Engineer: A loop glutamate juts out just past a helix on our target, a peptidase, and an antibody Fv is modelled against it.

The target sequence: MIKKFKHKGLEELFESGNAKGINPEHTSRLRKILALLETAETLEDMNLPGLHLHQLKGSRRGTWAVRVSGNWRVTFRLKEGDIIDVDYEDYH

The starting Fv: VH: QVQLVQSGAEVKKPGASVKVSCKAFGYISTRRPTHWVRQAPGQGLEWVGWIILLIGLTRYAQKFQGRVTMTRDTSISTAYMELSRLRSDDTAVYYCARSRRGIYPFVMAYWGQGTMVTVSS VL: DIQMTQSPSSVSASVGDRVTIACQASQSVGNKLNWYQQRPGKAPQLLIYKASNLHSGVPSRFSGSGSGTDFTLTINSLQPEDFATYYCQQSSIRGSTFGGGTKLEIK

Predicted starting complex, target first:
Amino acid sequence: MIKKFKHKGLEELFESGNAKGINPEHTSRLRKILALLETAETLEDMNLPGLHLHQLKGSRRGTWAVRVSGNWRVTFRLKEGDIIDVDYEDYH
Amino acid sequence: QVQLVQSGAEVKKPGASVKVSCKAFGYISTRRPTHWVRQAPGQGLEWVGWIILLIGLTRYAQKFQGRVTMTRDTSISTAYMELSRLRSDDTAVYYCARSRRGIYPFVMAYWGQGTMVTVSS
Amino acid sequence: DIQMTQSPSSVSASVGDRVTIACQASQSVGNKLNWYQQRPGKAPQLLIYKASNLHSGVPSRFSGSGSGTDFTLTINSLQPEDFATYYCQQSSIRGSTFGGGTKLEIK
């Protein structure tokens, strides 16, 4: 289950469906990713075709990412079956 | 308080299709799965599949692949299960079920009343 | 699909007895194992989720244990209202399977 967000706009999308804080072109994809994160308990649960699940490197080791579109990612951590630190990031 | 209300009993001939509805009342998260489970007379429970209403994502038991289609209408909080090419051994009570908020999503905390589907020639 | 083997298929016991029901998965399901009670003519009701978590409103005489492939449901001090059929179920994002059921008859 998702327990904590870093991104306020993504949190609003998750809690209320309000998409004002996110890119309109990503809304459908983000709703799908959020539904999968809500149901996930293990990283394998997120290892699905088209998500491109991967671990970040260096100081961000332990943080995982799935692809939204282009350079945009949803990042998160897994802690005892819960999803935390959910963020929405552009990789430049 | 969550309540799941299903469509009424159906009598069908072999080769036909049936579409059962399951409408949710009260708070319902469309991000969590709605399950379909059947029980033939005098038999145990058999999982048919689940659908996540918000995104239309489905999983079906292998036995039903190619014959079952699960759909939804989120505007009226309703899940549907359609089973095609019916045969007499599809005669069963069909239940919808879903999780309670705050617990594991793939558990069946709320159950509909069941829909009897009878397939006879 | 994961196979769920439930035993015994039926059991007859007296009020006040302790009853155990076993469930075995064909491969590890971690702790993603749930237990349901079904009274005649009624929809099933959740008893225990994720091996050992007692669902709200379920009497404390019910308990669950196990992980991986082997799980048990225990009813301490059997009551007349416990006459029912009990099902185990593995369930996850990948799908679900029920055990064959155990019919509990009260002497």
């Amino acid at each position: 289950m998702i327990k904590k967000f870093k991104h306020k706009g993504l949190e609003e999308l998750f809690e209320s469906g309000n998409a004002k804080g996110i890119n309109p072109e990503h809304t459908s994809r983000l709703r799908k990713i959020l539904a999968l994160l809500e149901t996930a308990e293990t990283l394998e649960d997120m290892n699905l075709p088209g998500l491109h699940l991967h671990q970040l490197k260096g100081s961000r080791r332990g943080t995982w990412a799935v692809r939204v579109s282009g350079n945009w990612r949803v990042t998160f951590r897994l802690k005892e079956g819960d999803i935390i630190d959910v963020d929405y990031e552009d990789y430049h | 308080q969550v309540q799941l209300v299903q469509s009424g009993a159906e009598v069908k001939k072999p080769g036909a299709s049936v579409k059962v509805s399951c409408k949710a009342f009260g708070y319902i998260s469309t991000r969590r799965p709605t399950h379909w489970v059947r029980q033939a007379p005098g038999q145990g429970l058999e999982w048919v599949g689940w659908i996540i209403l918000l995104i239309g994502l489905t999983r079906y038991a292998q036995k039903f692949q190619g014959r079952v289609t699960m759909t939804r209408d989120t505007s009226i909080s309703t899940a549907y299960m359609e089973l095609s090419r019916l045969r007499s051994d599809d005669t069963a009570v069909y239940y919808c079920a879903r999780s309670r908020r705050g617990i594991y999503p793939f558990v069946m905390a709320y159950w509909g009343q069941g829909t009897m589907v009878t397939v006879s020639s | 699909d994961i196979q769920m083997t439930q035993s015994p298929s039926s059991v007859s016991a007296s009020v006040g007895d302790r009853v155990t029901i076993a469930c075995q998965a064909s491969q590890s399901v971690g702790n993603k194992l749930n237990w349901y009670q079904q009274r005649p003519g009624k929809a099933p009701q959740l008893l225990i989720y994720k091996a050992s978590n007692l669902h709200s409103g379920v009497p404390s005489r019910f308990s669950g244990s196990g992980s991986g492939t082997d799980f048990t449901l225990t009813i301490n001090s059997l009551q007349p209202e416990d006459f029912a059929t009990y099902y185990c179920q593995q369930s996850s994002i990948r799908g679900s399977t029920f055990g064959g059921g155990t019919k509990l008859e009260i002497k």

Analyst: That is target E41, which meets VH Y104 and VL K32. Numbering is sequential along each chain, and residues without a VH or VL label are the target's. These structures and binding effects, however plausible, are computed, not measured.

Engineer: Does VH P to Y at position 33, with Y to D at 104, raise, lower or preserve binding?

Analyst: Lowers it sharply, by prediction. VH P33 grazes T39 and VH Y104 rests against E41, where aspartate could be repelled. The mutant cannot be placed reliably, so that is conjecture.

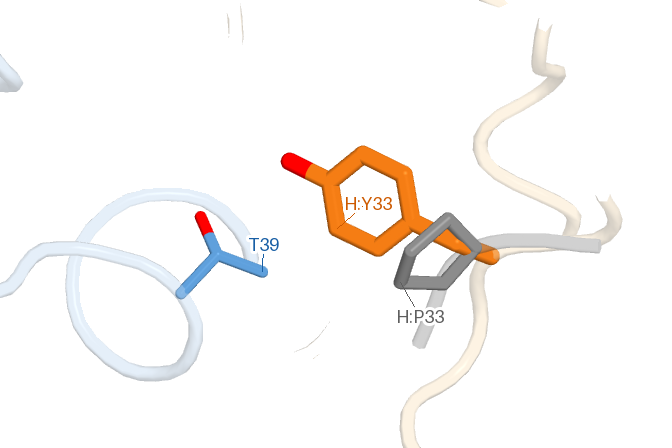
VH P to Y at position 33, overlaid on the earlier pose near T39, with the old side chain gray, the new orange and the target blue. Dashes in these pictures mark polar contacts in a single prediction; a bond that most other predictions lack is treated as absent in the text.

Engineer: If I introduce VH L to E at position 54 and I to Y at 55, does binding go down?

Analyst: Yes, it is predicted to drop. The original pair lies against R31, K32 and A35. Charge and bulk may fit poorly there, but the new pose is uncertain.

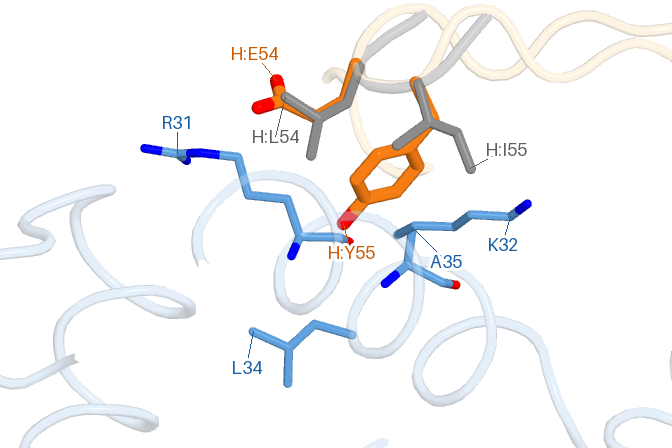
VH L to E at position 54 and I to Y at 55, overlaid on the earlier pose near R31, K32 and A35.

Engineer: Rate VH L to V at position 53 for affinity.

Analyst: Positive, the prediction says, making this the current lead. Neither side chain holds a target contact, so the interface offers no explanation.

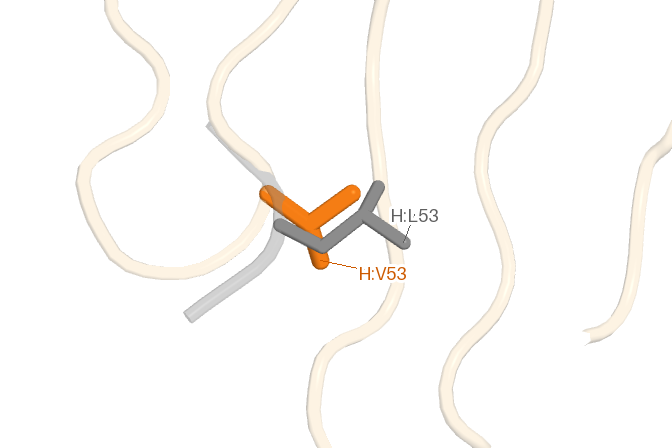
VH L to V at position 53, with no target residue nearby.

Engineer: Will VH R to Y at position 31, with L to F at 57, bind worse?

Analyst: No, far better in the model, and both carry forward. Tyrosine gives up a backbone hydrogen bond to F14 but still covers F14, L34 and A35, adding target R31 and E38. Phenylalanine engages L36 and L48, where leucine only skims L36. Both rings plausibly bury more nonpolar surface, although VH P33 leaves T39.

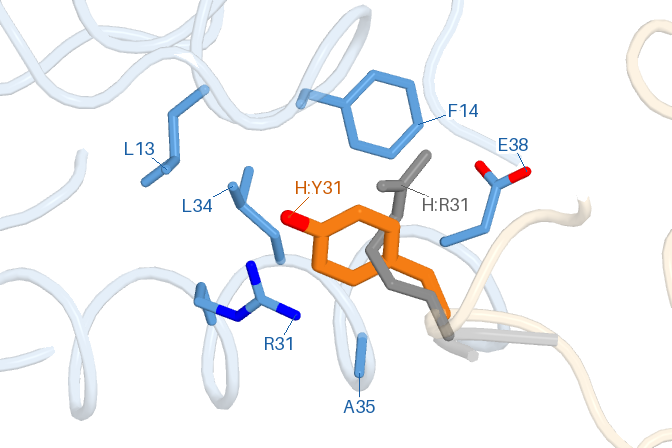
VH R to Y at position 31, among target F14, R31, L34, A35 and E38.

Engineer: What happens to binding with VH Y to H at position 31, L to Q at 54, I to L at 103 and F to N at 106?

Analyst: Predicted binding falls. Histidine loses R31 and E38, and asparagine loses phenylalanine's packing against T39. The other two keep their contacts, so the loss of the larger rings is the likelier cause.

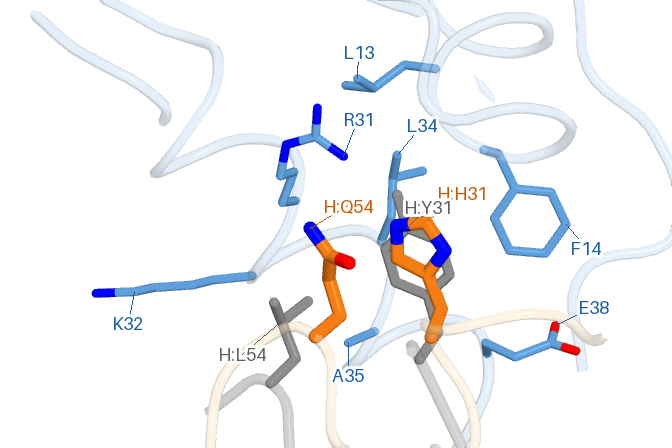
VH Y to H at position 31 and L to Q at 54, near target F14, R31 and E38.

Engineer: Does binding drop with VH Y to L at position 31 and VL S to T at 92?

Analyst: Yes, steeply, as computed. Leucine retains only F14 and A35, apparently unable to span tyrosine's patch. Threonine's closer contact with E41 does not compensate.

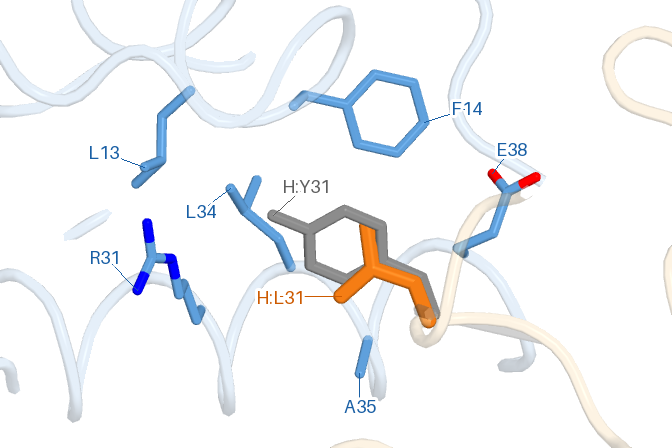
VH Y to L at position 31, near F14, L34, A35 and E38.

Engineer: Rate VH L to I at position 54 with F to L at 106.

Analyst: Negative for expected affinity. Isoleucine still meets R31, but leucine only brushes T39 and E41, and VH I55 and F57 lose L36. Hydrophobicity alone may not substitute for the ring against T39.

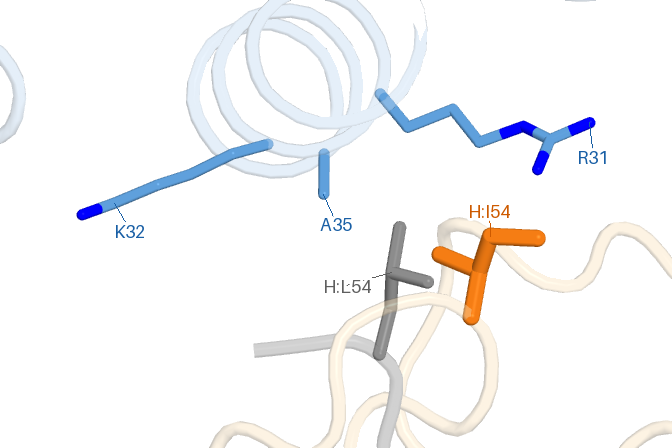
VH L to I at position 54, beside target R31, K32 and A35.

Engineer: Is a mutant with VH Y to R at position 27, T to P at 30, Y to H at 31 and F to L at 106 going to bind worse?

Analyst: Yes, worse by prediction. Arginine loses a hydrogen bond to E15's backbone, proline and histidine lose touch with R31, and leucine loosens against T39. Any of these could contribute.

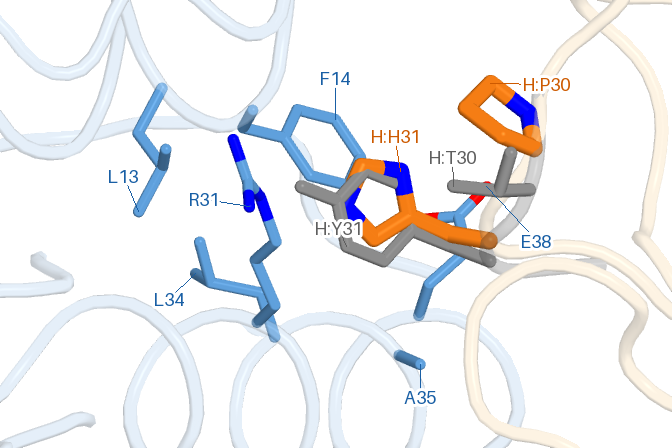
VH T to P at position 30 and Y to H at 31, near target F14, R31 and E38.

Engineer: Does VL H to L at position 55, with I to Y at 93, raise, lower or preserve binding?

Analyst: Raises it in the model, so this becomes the current lead. Tyrosine keeps the backbone hydrogen bond to E41 and packing against E41 and D45, and also reaches T39. VH F106 gains E41. VL position 55 has no lasting contact, making the larger ring the likelier contributor.

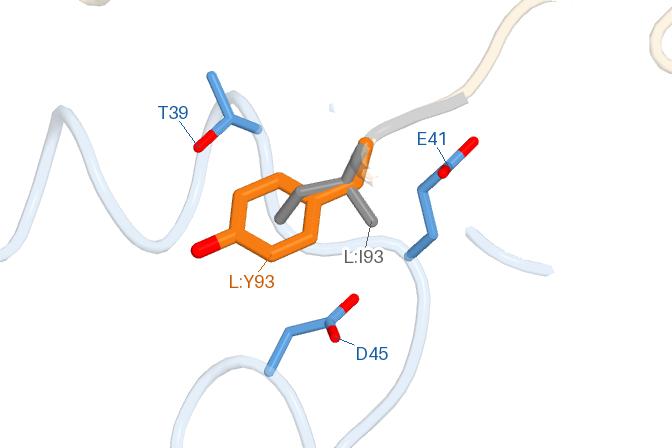
VL I to Y at position 93, beside T39, E41 and D45.

Engineer: If I introduce VH L to Q at position 54 and F to L at 57, plus VL L to F at 33 and Y to I at 93, does binding go down?

Analyst: Yes, it is expected to. Glutamine shifts from R31 to A35, leucine releases L36 and L48, and isoleucine gives up T39. VL position 33 stays off the interface, while VH Y104 loses E41. The cost may be shared.

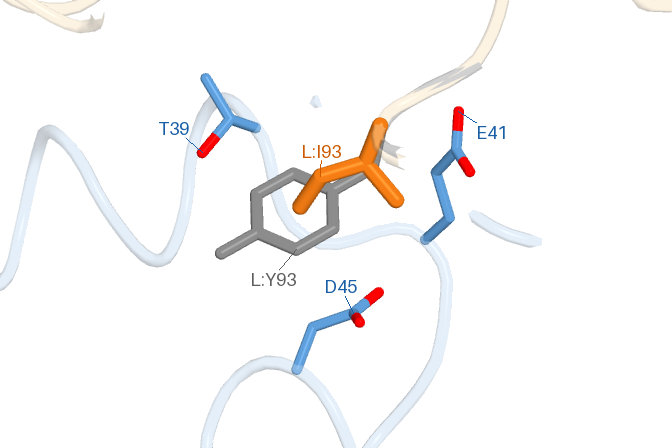
VL Y to I at position 93, beside T39, E41 and D45.

Engineer: Rate VH R to K at position 101 and Y to S at 104, plus VL N to S at 53 and G to S at 95.

Analyst: Positive for predicted affinity, and all four join the current lead. Lysine preserves the E15 salt bridge, VH S104 abandons E41 and grazes M1, and neither VL position engages the target. VH P33 regains T39, but VL R94 loses its D45 salt bridge. These contacts don't readily explain the gain.

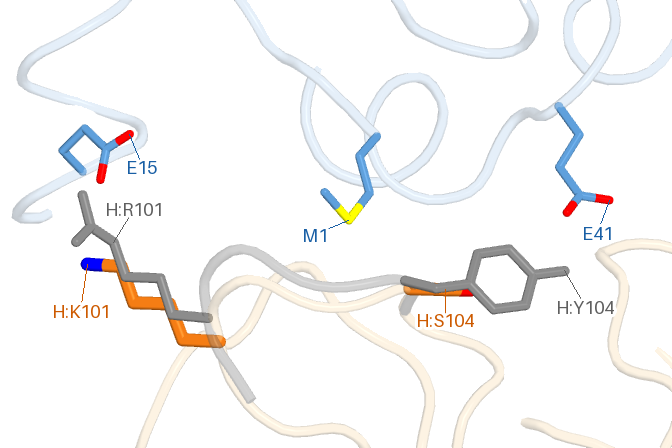
VH R to K at position 101 and Y to S at 104, with M1, E15 and E41.

Engineer: Will VH S to I at position 104, with F to A at 106, bind worse?

Analyst: Yes, far worse, as modelled. Isoleucine skims M1 just as serine does, while alanine loses both T39 and E41. Removing the ring probably leaves a gap.

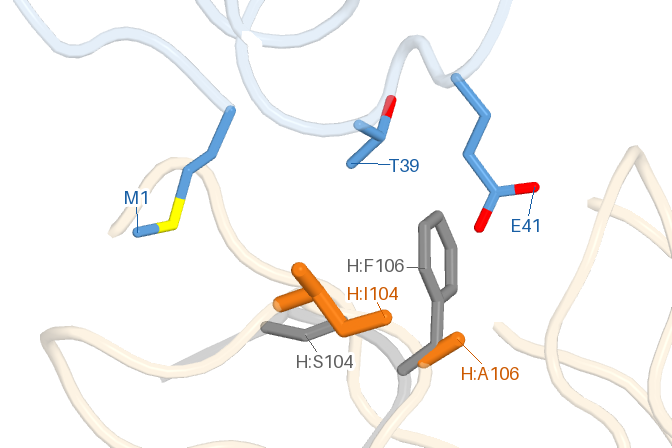
VH S to I at position 104 and F to A at 106, with M1, T39 and E41.

Engineer: Does VL K to R at position 32 raise, lower or preserve binding?

Analyst: Roughly preserves predicted binding, so the current lead keeps lysine. The E41 salt bridge fades to a glancing contact, suggesting it contributes little.

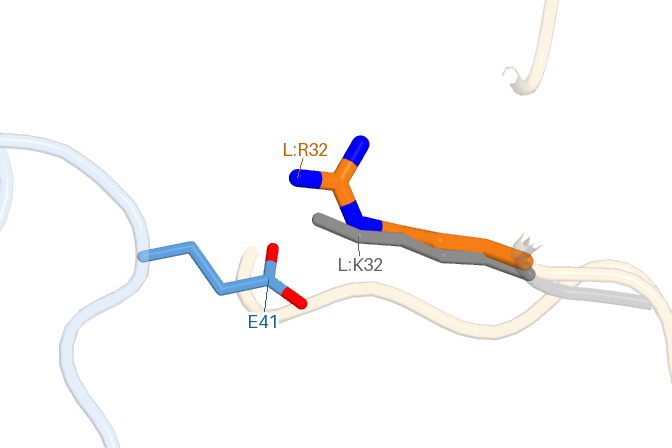
VL K to R at position 32, beside E41.

Engineer: Does binding go down with VH Y to N at position 31 and VL S to T at 92?

Analyst: Yes, computed binding drops. Tyrosine hydrogen-bonds to L13's backbone and covers the patch around F14, whereas asparagine, presumably too short, keeps only A35. Threonine, like serine, hardly reaches E41.

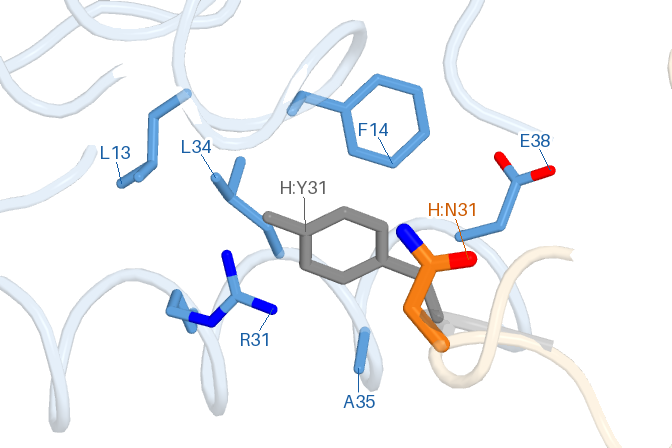
VH Y to N at position 31, near L13, F14 and A35.

Engineer: Rate VH I to M at position 55 with S to I at 104.

Analyst: Strongly negative, by prediction. Methionine trades target K32 and L36 for A35, VH F57 loses L36 and L48, and VH P33 loses T39. VH position 104 still grazes M1. A branched side chain at VH 55 may brace the neighbouring packing.

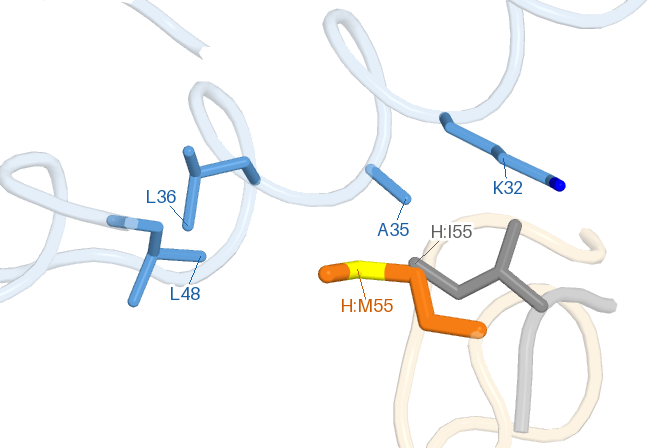
VH I to M at position 55, among target K32, A35, L36 and L48.

Engineer: Will VH F to L at position 57 and M to L at 108, plus VL S to N at 53 and L to A at 55, bind worse?

Analyst: No, about equally in the model, and the current lead stands. VH L57 loses L48 and only brushes L36, and the other positions lie off the interface. That ring may be dispensable, unless the accompanying replacements compensate.

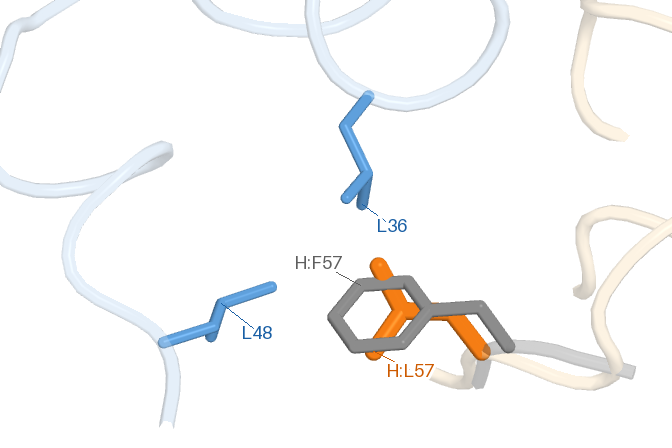
VH F to L at position 57, beside L36 and L48.

Engineer: Does VH P to G at position 33 raise, lower or preserve binding?

Analyst: Lowers predicted binding greatly. Glycine loses T39, as does VL Y93, and VH F57 leaves L36 and L48. New T39 contacts from VH W50 and P105 and a restored D45 salt bridge don't make up for it. Proline probably supplies loop rigidity as well as packing.

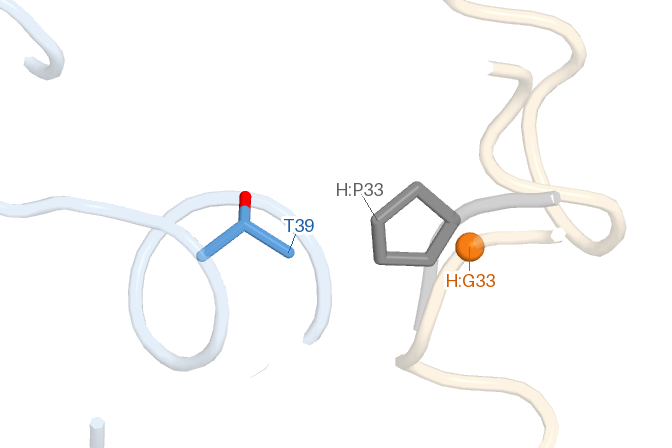
VH P to G at position 33, beside T39.

Engineer: Which design comes out best overall?

Analyst: The current lead, predicted to bind far better than the start, with a confidently modelled interface. It gains VH Y31, V53, F57, K101 and S104, and VL S53, L55, Y93 and S95.

Its sequence: VH: QVQLVQSGAEVKKPGASVKVSCKAFGYISTYRPTHWVRQAPGQGLEWVGWIIVLIGFTRYAQKFQGRVTMTRDTSISTAYMELSRLRSDDTAVYYCARSRKGISPFVMAYWGQGTMVTVSS VL: DIQMTQSPSSVSASVGDRVTIACQASQSVGNKLNWYQQRPGKAPQLLIYKASSLLSGVPSRFSGSGSGTDFTLTINSLQPEDFATYYCQQSSYRSSTFGGGTKLEIK

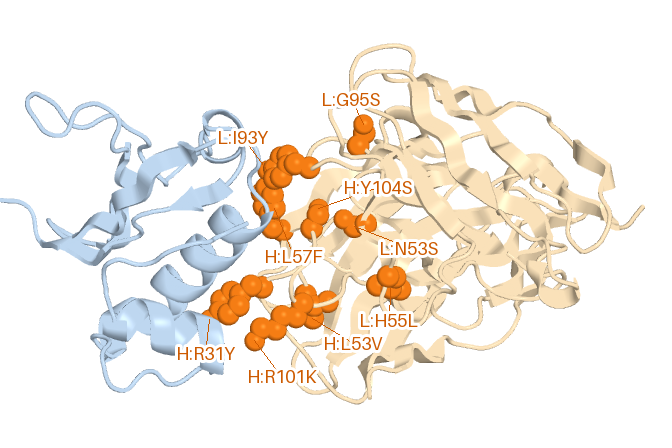
The final complex, target pale blue and binder pale orange, with side chains that differ from the start as orange spheres.

Engineer: So what does this target want from a binder?

Analyst: The predictions favor broad packing along its helical face. That means tyrosine at VH 31 across F14, R31, L34, A35 and E38, proline at VH 33 against T39, and aromatic rings at VH 106 and VL 93 around T39 and E41. Branched hydrophobic residues at VH 54 and 55 suit R31, K32 and L36. Of these, only the proline is isolated by a single replacement.

Positive side chains at VH 32 and 101 complement E38 and E15, while salt bridges to E41 and D45, and the ring at VH 57, appear more negotiable. The predictions favor avoiding smaller side chains at VH 31 and 106, glycine at VH 33, and probably tyrosine at VH 33 or longer side chains at VH 55.